Nanobody interface design against PhnG

The target is the phosphonate C-P lyase system protein PhnG from Chloroflexales.

Target sequence: MLTLSHILSCSPPHLVCELADQVLACYDQHAIRFISGPRYVLVQLRMRDGVAETLFNAGEILVTETRLELNGQFGFGMVIGRDPDHATALAILDAALRMPGDPHADLRPKIAALGHQLGTAYERRFAAAAATRVDFETF

Starting nanobody (VHH), numbered sequentially: QLQLVESGGGLVQAGGSMRLSCAASGFIIYATFGWHRQAPGKQRELVAKIGFFTTSYDDSVKGRFTISRDNTKNTVYLQMNSLKVEDTAVYYCAAEQNVDGGEYEYWGQGTQVTVSS

All structures and effects described here come from computation, and none has been measured in an experiment.

1. With F52E/F53D in CDR2, the binder likely ranks far below the starting design, which is the first reference. In the reference, binder F53 nestles among target C17, A20, D21, L24, D85, T88, A89 and I92, a largely nonpolar helical patch. Binder F52 lies against target L24, and both phenylalanines make backbone hydrogen bonds to target D21. The variant has no reliable modelled pose, but putting two carboxylates on a greasy surface beside two target aspartates plausibly combines lost packing with charge repulsion. Neither replacement is kept.

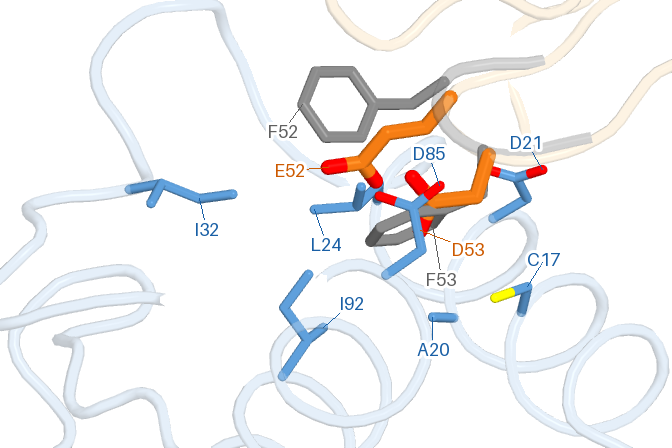
F52E/F53D laid onto the reference pose, with old side chains gray, new ones orange and target residues, including D21, L24 and D85, blue. Dashes in these pictures mark polar contacts in a single prediction; a bond that most other predictions lack is treated as absent in the text.

2. Following F53L, the complex with the target is predicted to be less stable. Leucine preserves the hydrophobic character of this CDR2 position, but it is smaller than phenylalanine and lacks the flat ring. Its contacts cannot be assigned with confidence, though it probably covers less of the patch between target C17 and I92. F53 stays.

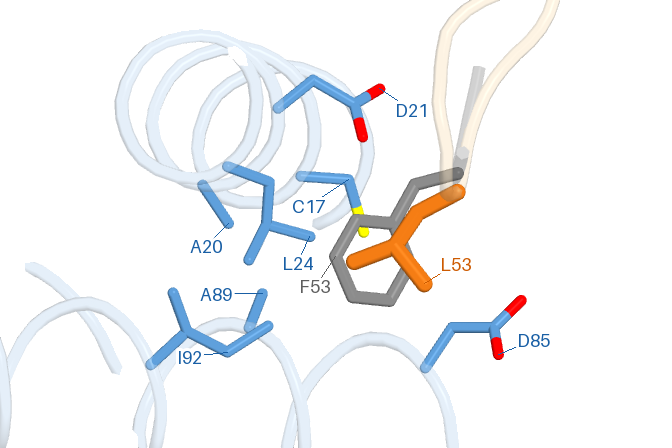
F53L with target residues including C17, A20, D21, A89 and I92.

3. After Y30N/F53L, predicted binding of the target deteriorates sharply. Binder Y30, in CDR1, normally rests on target L24, D28, Q29 and I32, where a helix gives way to a loop and a strand. This variant removes an aromatic ring from each of two binder loops and cannot be placed reliably. The loss exceeds that of F53L alone, suggesting that the small, polar asparagine adds a cost of its own. The reference is unchanged.

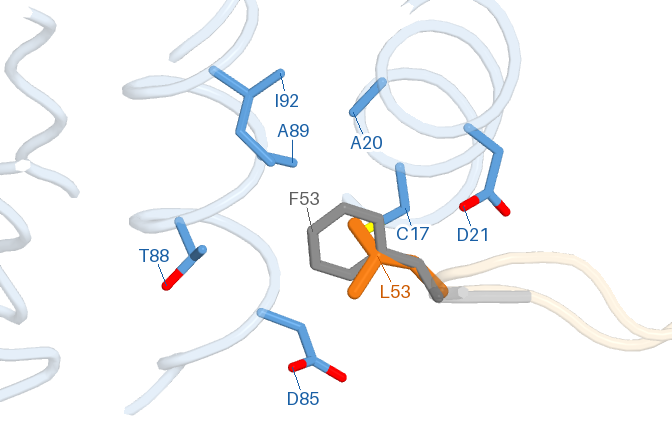
F53L from this variant, overlaid on the reference pose near target C17, D21, T88 and I92.

4. For Y30W/F53T, modelled binding is much weaker than that of the reference. Tryptophan enlarges the ring that faces target L24 and Q29, while threonine leaves a short, partly polar side chain where F53 reached target T88, A89 and I92. No dependable pose emerges. Losing F53 could account for the result, so this rejected pair says little about tryptophan at position 30.

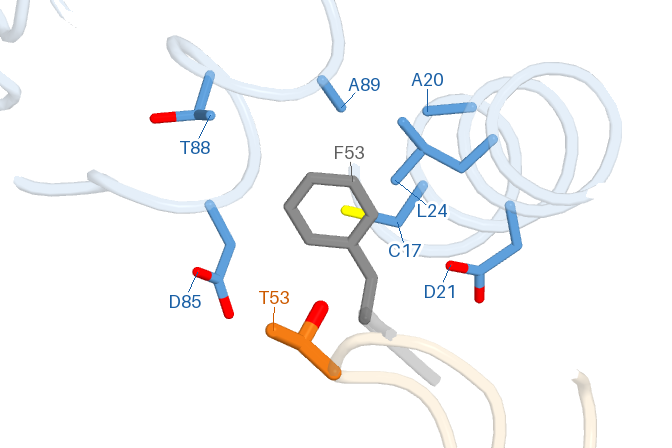
F53T superimposed on the reference pose, with target A20, D21, L24, T88 and A89.

5. What happens to predicted binding with Y30E/T54K is that it goes down steeply. In the reference, binder T54 in CDR2 touches target C17 and E18 and hydrogen bonds to target D21 through both backbone and side chain. Lysine might seem suited to these acidic neighbours, but it cannot reproduce the short reach of the threonine hydroxyl. Glutamate at position 30 would meanwhile trade ring packing for a negative charge near target D28. The pose is uncertain and the two effects cannot be separated. Both replacements are dropped.

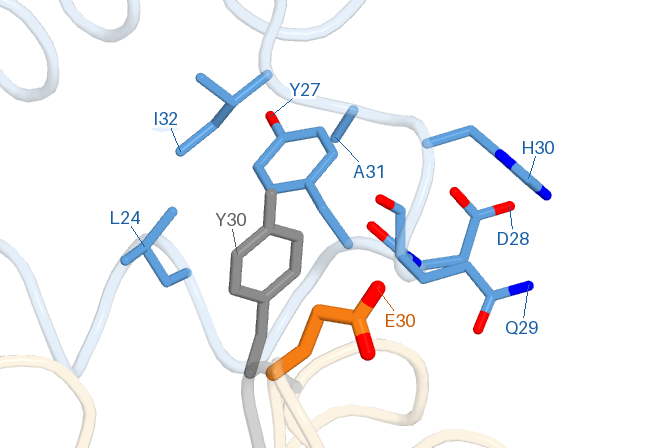
Y30E laid onto the reference pose beside target L24, D28, Q29 and I32.

6. With I29T/Y30F in CDR1, the binder likely ranks alongside the reference. Binder T29 leans on target Q29 as isoleucine did, and binder F30 meets the same target L24, D28, Q29 and I32 as tyrosine. This suggests that position 29 tolerates a smaller branched residue and that the ring does the work at position 30. Without a gain, I29 and Y30 remain.

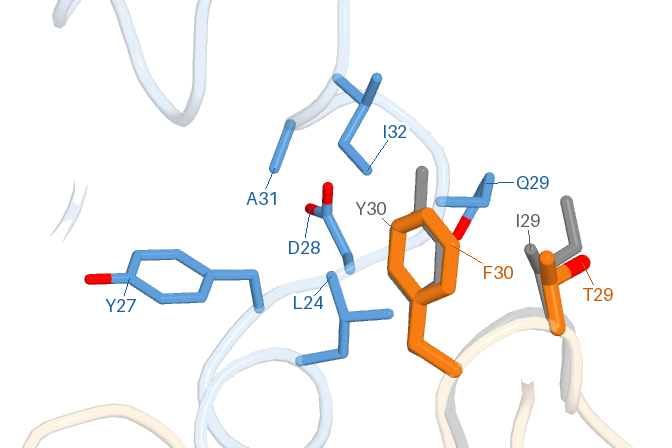
I29T/Y30F with target L24, D28, Q29 and I32.

7. Following F27H/F53H, the complex is expected to be far less stable. Binder F27, in CDR1, only grazes target Q29, whereas F53 is extensively packed and so is the likelier source of the loss. Histidine has a flat ring, but a smaller and more polar one, which may suit target A89 and I92 poorly. No trustworthy pose is available to confirm this, and the pair is discarded.

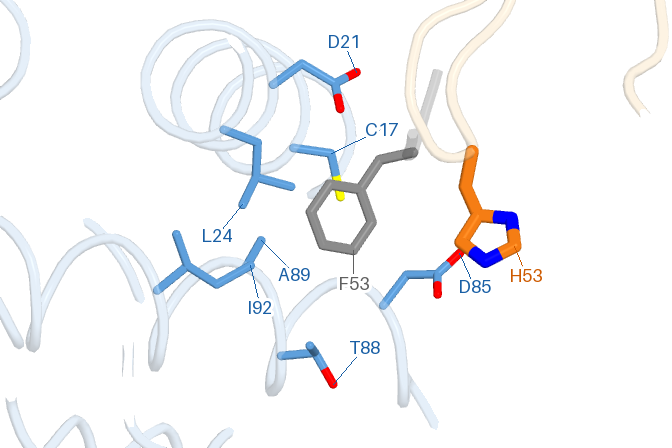
F53H overlaid on the reference pose among target C17, D21, L24, A89 and I92.

8. After F52V/F53L, computed binding deteriorates severely. Both CDR2 rings become smaller aliphatic groups, and the binder's placement is unresolved. Since the drop is larger than for F53L alone, F52 seems to matter too. Valine may fall short of target L24, or its branching next to the backbone may disturb the hydrogen bond to target D21. Both phenylalanines are retained.

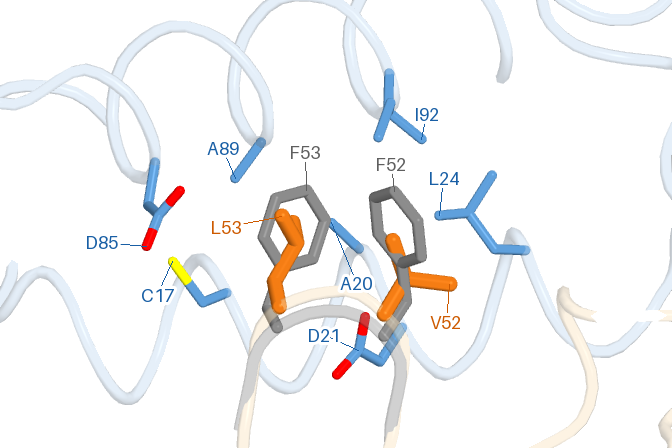
F52V/F53L with target C17, D21, L24 and I92.

9. For F53E/D100L, predicted binding is much weaker than that of the reference. Binder D100, in CDR3, has no persistent target contact to lose. Glutamate at position 53, however, would bury a charge near target D21 and D85 in place of a well-packed ring. That is the more plausible cause, although the variant has no reliable pose and D100L is not tested alone. Neither is carried forward.

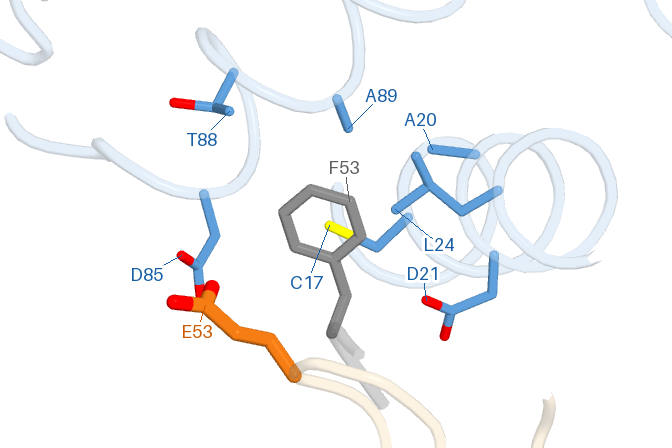
F53E superimposed on the reference pose near target D21, L24, D85 and T88.

10. With Y30N alone, predicted binding goes down a long way. The CDR2 sequence is intact, yet the model no longer settles on a bound arrangement. This isolates position 30 as important in its own right, probably because a short amide cannot cover target L24, D28, Q29 and I32 as a ring does. The starting design is still the reference.

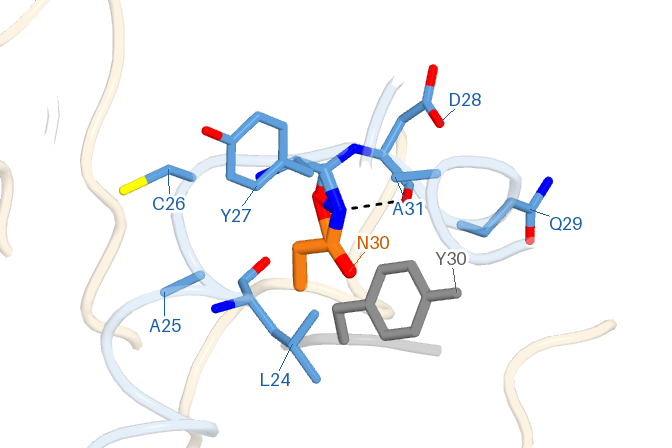
Y30N with target L24, Y27, D28 and Q29.

11. With E96Q in CDR3, the binder likely ranks above the reference. Glutamate makes no lasting contact, and glutamine merely brushes target A25, so direct contacts hardly explain the gain. One possibility is that removing a negative charge helps near a site bearing target E18, D21 and D28. E96Q is kept, and this variant becomes the reference.

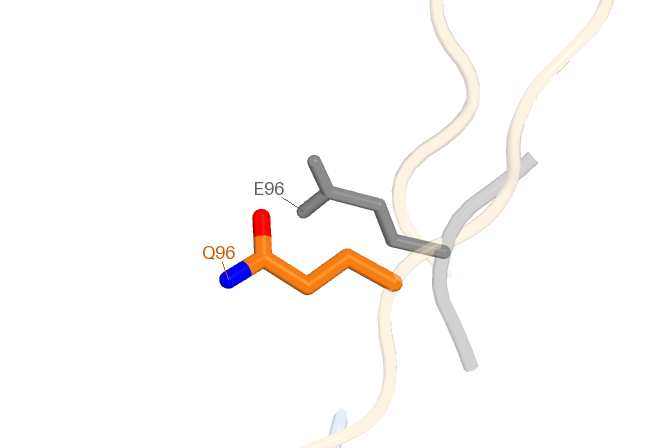
E96Q, with no target residue near enough to be drawn.

12. Following Y30N on the E96Q background, the modelled complex is far less stable. The tyrosine's packing against target L24 and the adjoining loop is given up, and again no clear pose results. The benefit in CDR3 apparently cannot make up for the missing CDR1 ring, so Y30 stays.

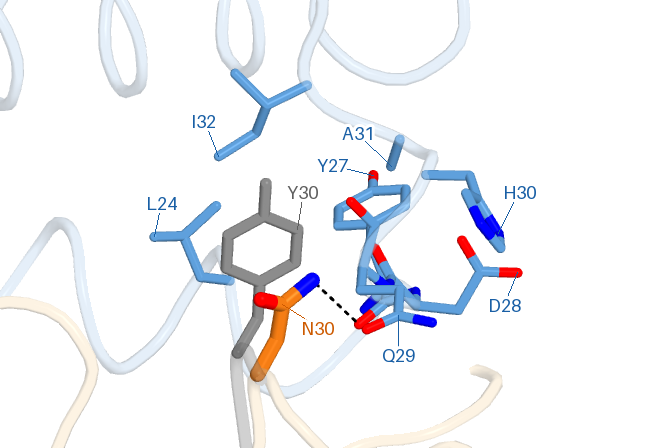
Y30N beside target L24, D28, Q29 and I32.

13. After F52I, predicted binding of the target deteriorates greatly. Binder F52 has modest contacts, packing against target L24 and bonding to target D21 through its backbone, yet the isoleucine variant cannot be positioned with confidence. Like the valine tried earlier, isoleucine is hydrophobic and beta-branched. Hydrophobicity alone thus seems insufficient, and the ring may also support the shape of CDR2. The replacement is rejected.

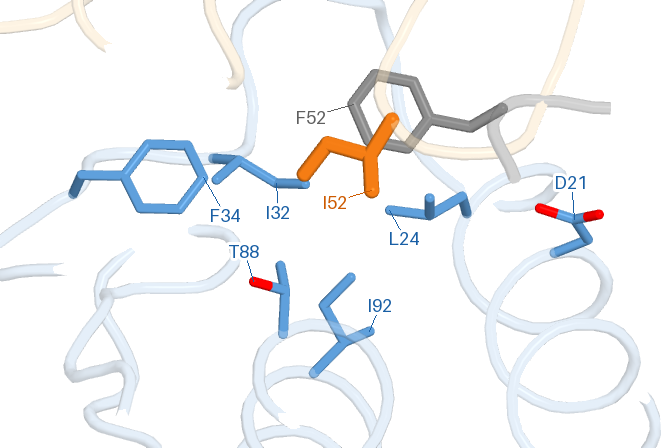
F52I with target D21, L24, I32 and F34.

14. For T32I in CDR1, computed binding is much stronger than that of the reference. Binder T32 scarcely reaches target D21, whereas the new isoleucine packs against both D21 and A25, a turn apart on the target helix. Exchanging a hydroxyl for a larger nonpolar group probably fills a gap while preserving threonine's branched shape. T32I joins E96Q in the new reference.

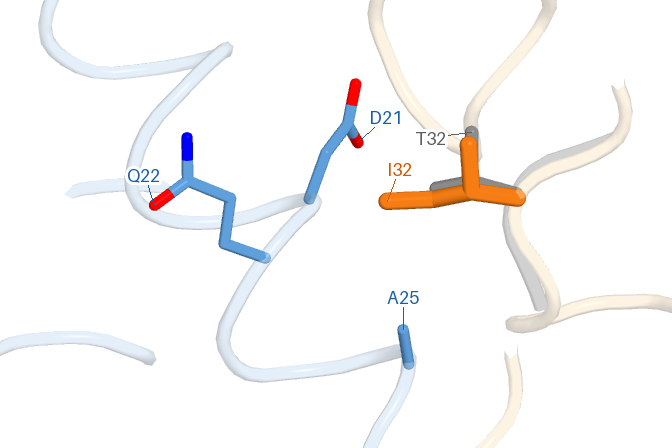
T32I with target D21, Q22 and A25.

15. What happens to predicted binding with Y30F is that it stays about where it was. Phenylalanine keeps the tyrosine's contacts with target L24, D28, Q29 and I32. With no accompanying change at binder position 29, this is cleaner evidence that the hydroxyl contributes little. The reference keeps Y30.

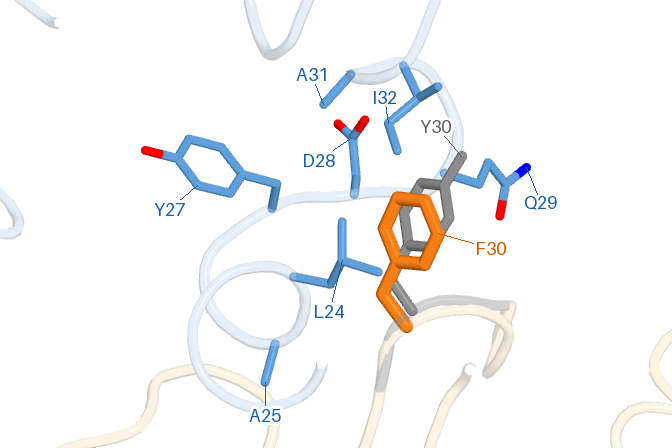
Y30F beside target L24, D28, Q29 and I32.

16. With Q97R/E105Y in CDR3, the binder likely ranks above the reference. Binder Q97 only skims target A25, while R97 hydrogen bonds to that residue's backbone. Position 105 has no steady contact before or after. Further contacts appear at target Q22: binder I32 packs against it, Q96 hydrogen bonds to it, and N98 bonds to its backbone. CDR3 may be settling more closely onto the helix, and both replacements shift the binder's charge in a direction that should suit the acidic site. Neither can be credited alone, and both enter the reference.

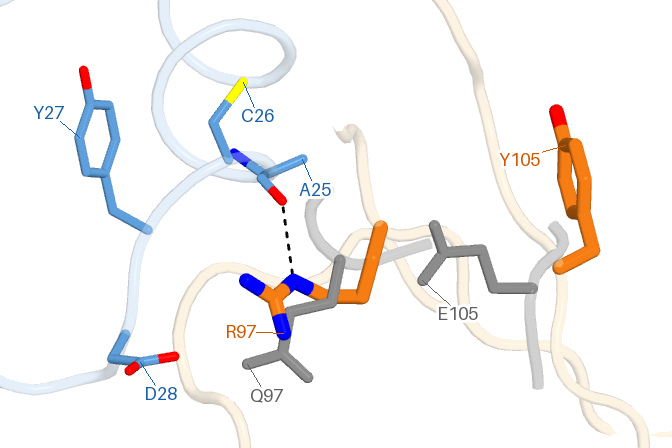
Q97R/E105Y with target A25, C26, Y27 and D28.

17. Following Y30N in this updated reference, the complex is predicted to be far less stable. This time the new contacts can be read: binder N30 touches target L24 and hydrogen bonds to the backbone of target Y27 and D28. The packing against target D28, Q29 and I32 is lost, however. The new hydrogen bonds seem a poor exchange for the ring, perhaps because those groups could bond just as well to water. Y30 is retained.

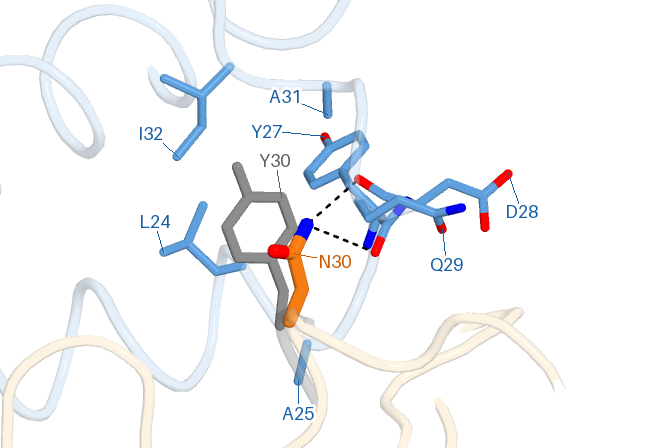
Y30N with target L24, Y27, D28, Q29 and I32.

The best design is variant 16, which carries T32I/E96Q/Q97R/E105Y. Its interface is modelled with confidence, and it is predicted to bind far better than the starting nanobody.

Final sequence: QLQLVESGGGLVQAGGSMRLSCAASGFIIYAIFGWHRQAPGKQRELVAKIGFFTTSYDDSVKGRFTISRDNTKNTVYLQMNSLKVEDTAVYYCAAQRNVDGGEYYYWGQGTQVTVSS

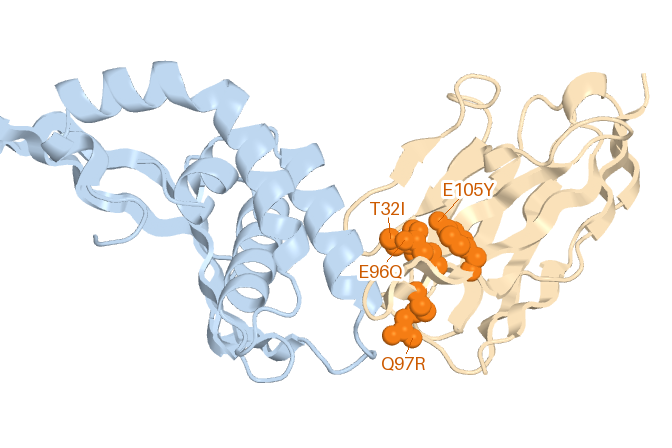
The whole final complex, with the target pale blue, the binder pale orange and the side chains that differ from the start as orange spheres.

Against this face of PhnG, the predictions favor aromatic side chains at binder positions 30, 52 and 53. F53 covers the helical patch that includes target C17, A20, A89 and I92, and F52 lies on target L24. Position 30 accepts either tyrosine or phenylalanine against target L24, D28, Q29 and I32. The backbone of binder residues 52 to 54 and the T54 side chain hold target D21 through hydrogen bonds, although T54 is never varied alone.

Around that core, the predictions favor a nonpolar isoleucine at binder position 32, against target D21, Q22 and A25. In CDR3 they favor neutral or positive hydrogen-bonding residues, with Q96, R97 and N98 engaging target Q22 and A25 between them. The changes to avoid are asparagine at position 30, branched aliphatic residues at 52, and smaller or polar residues at 53. Extra acidic residues facing this site also look unfavorable, though each one introduced here also displaces a ring.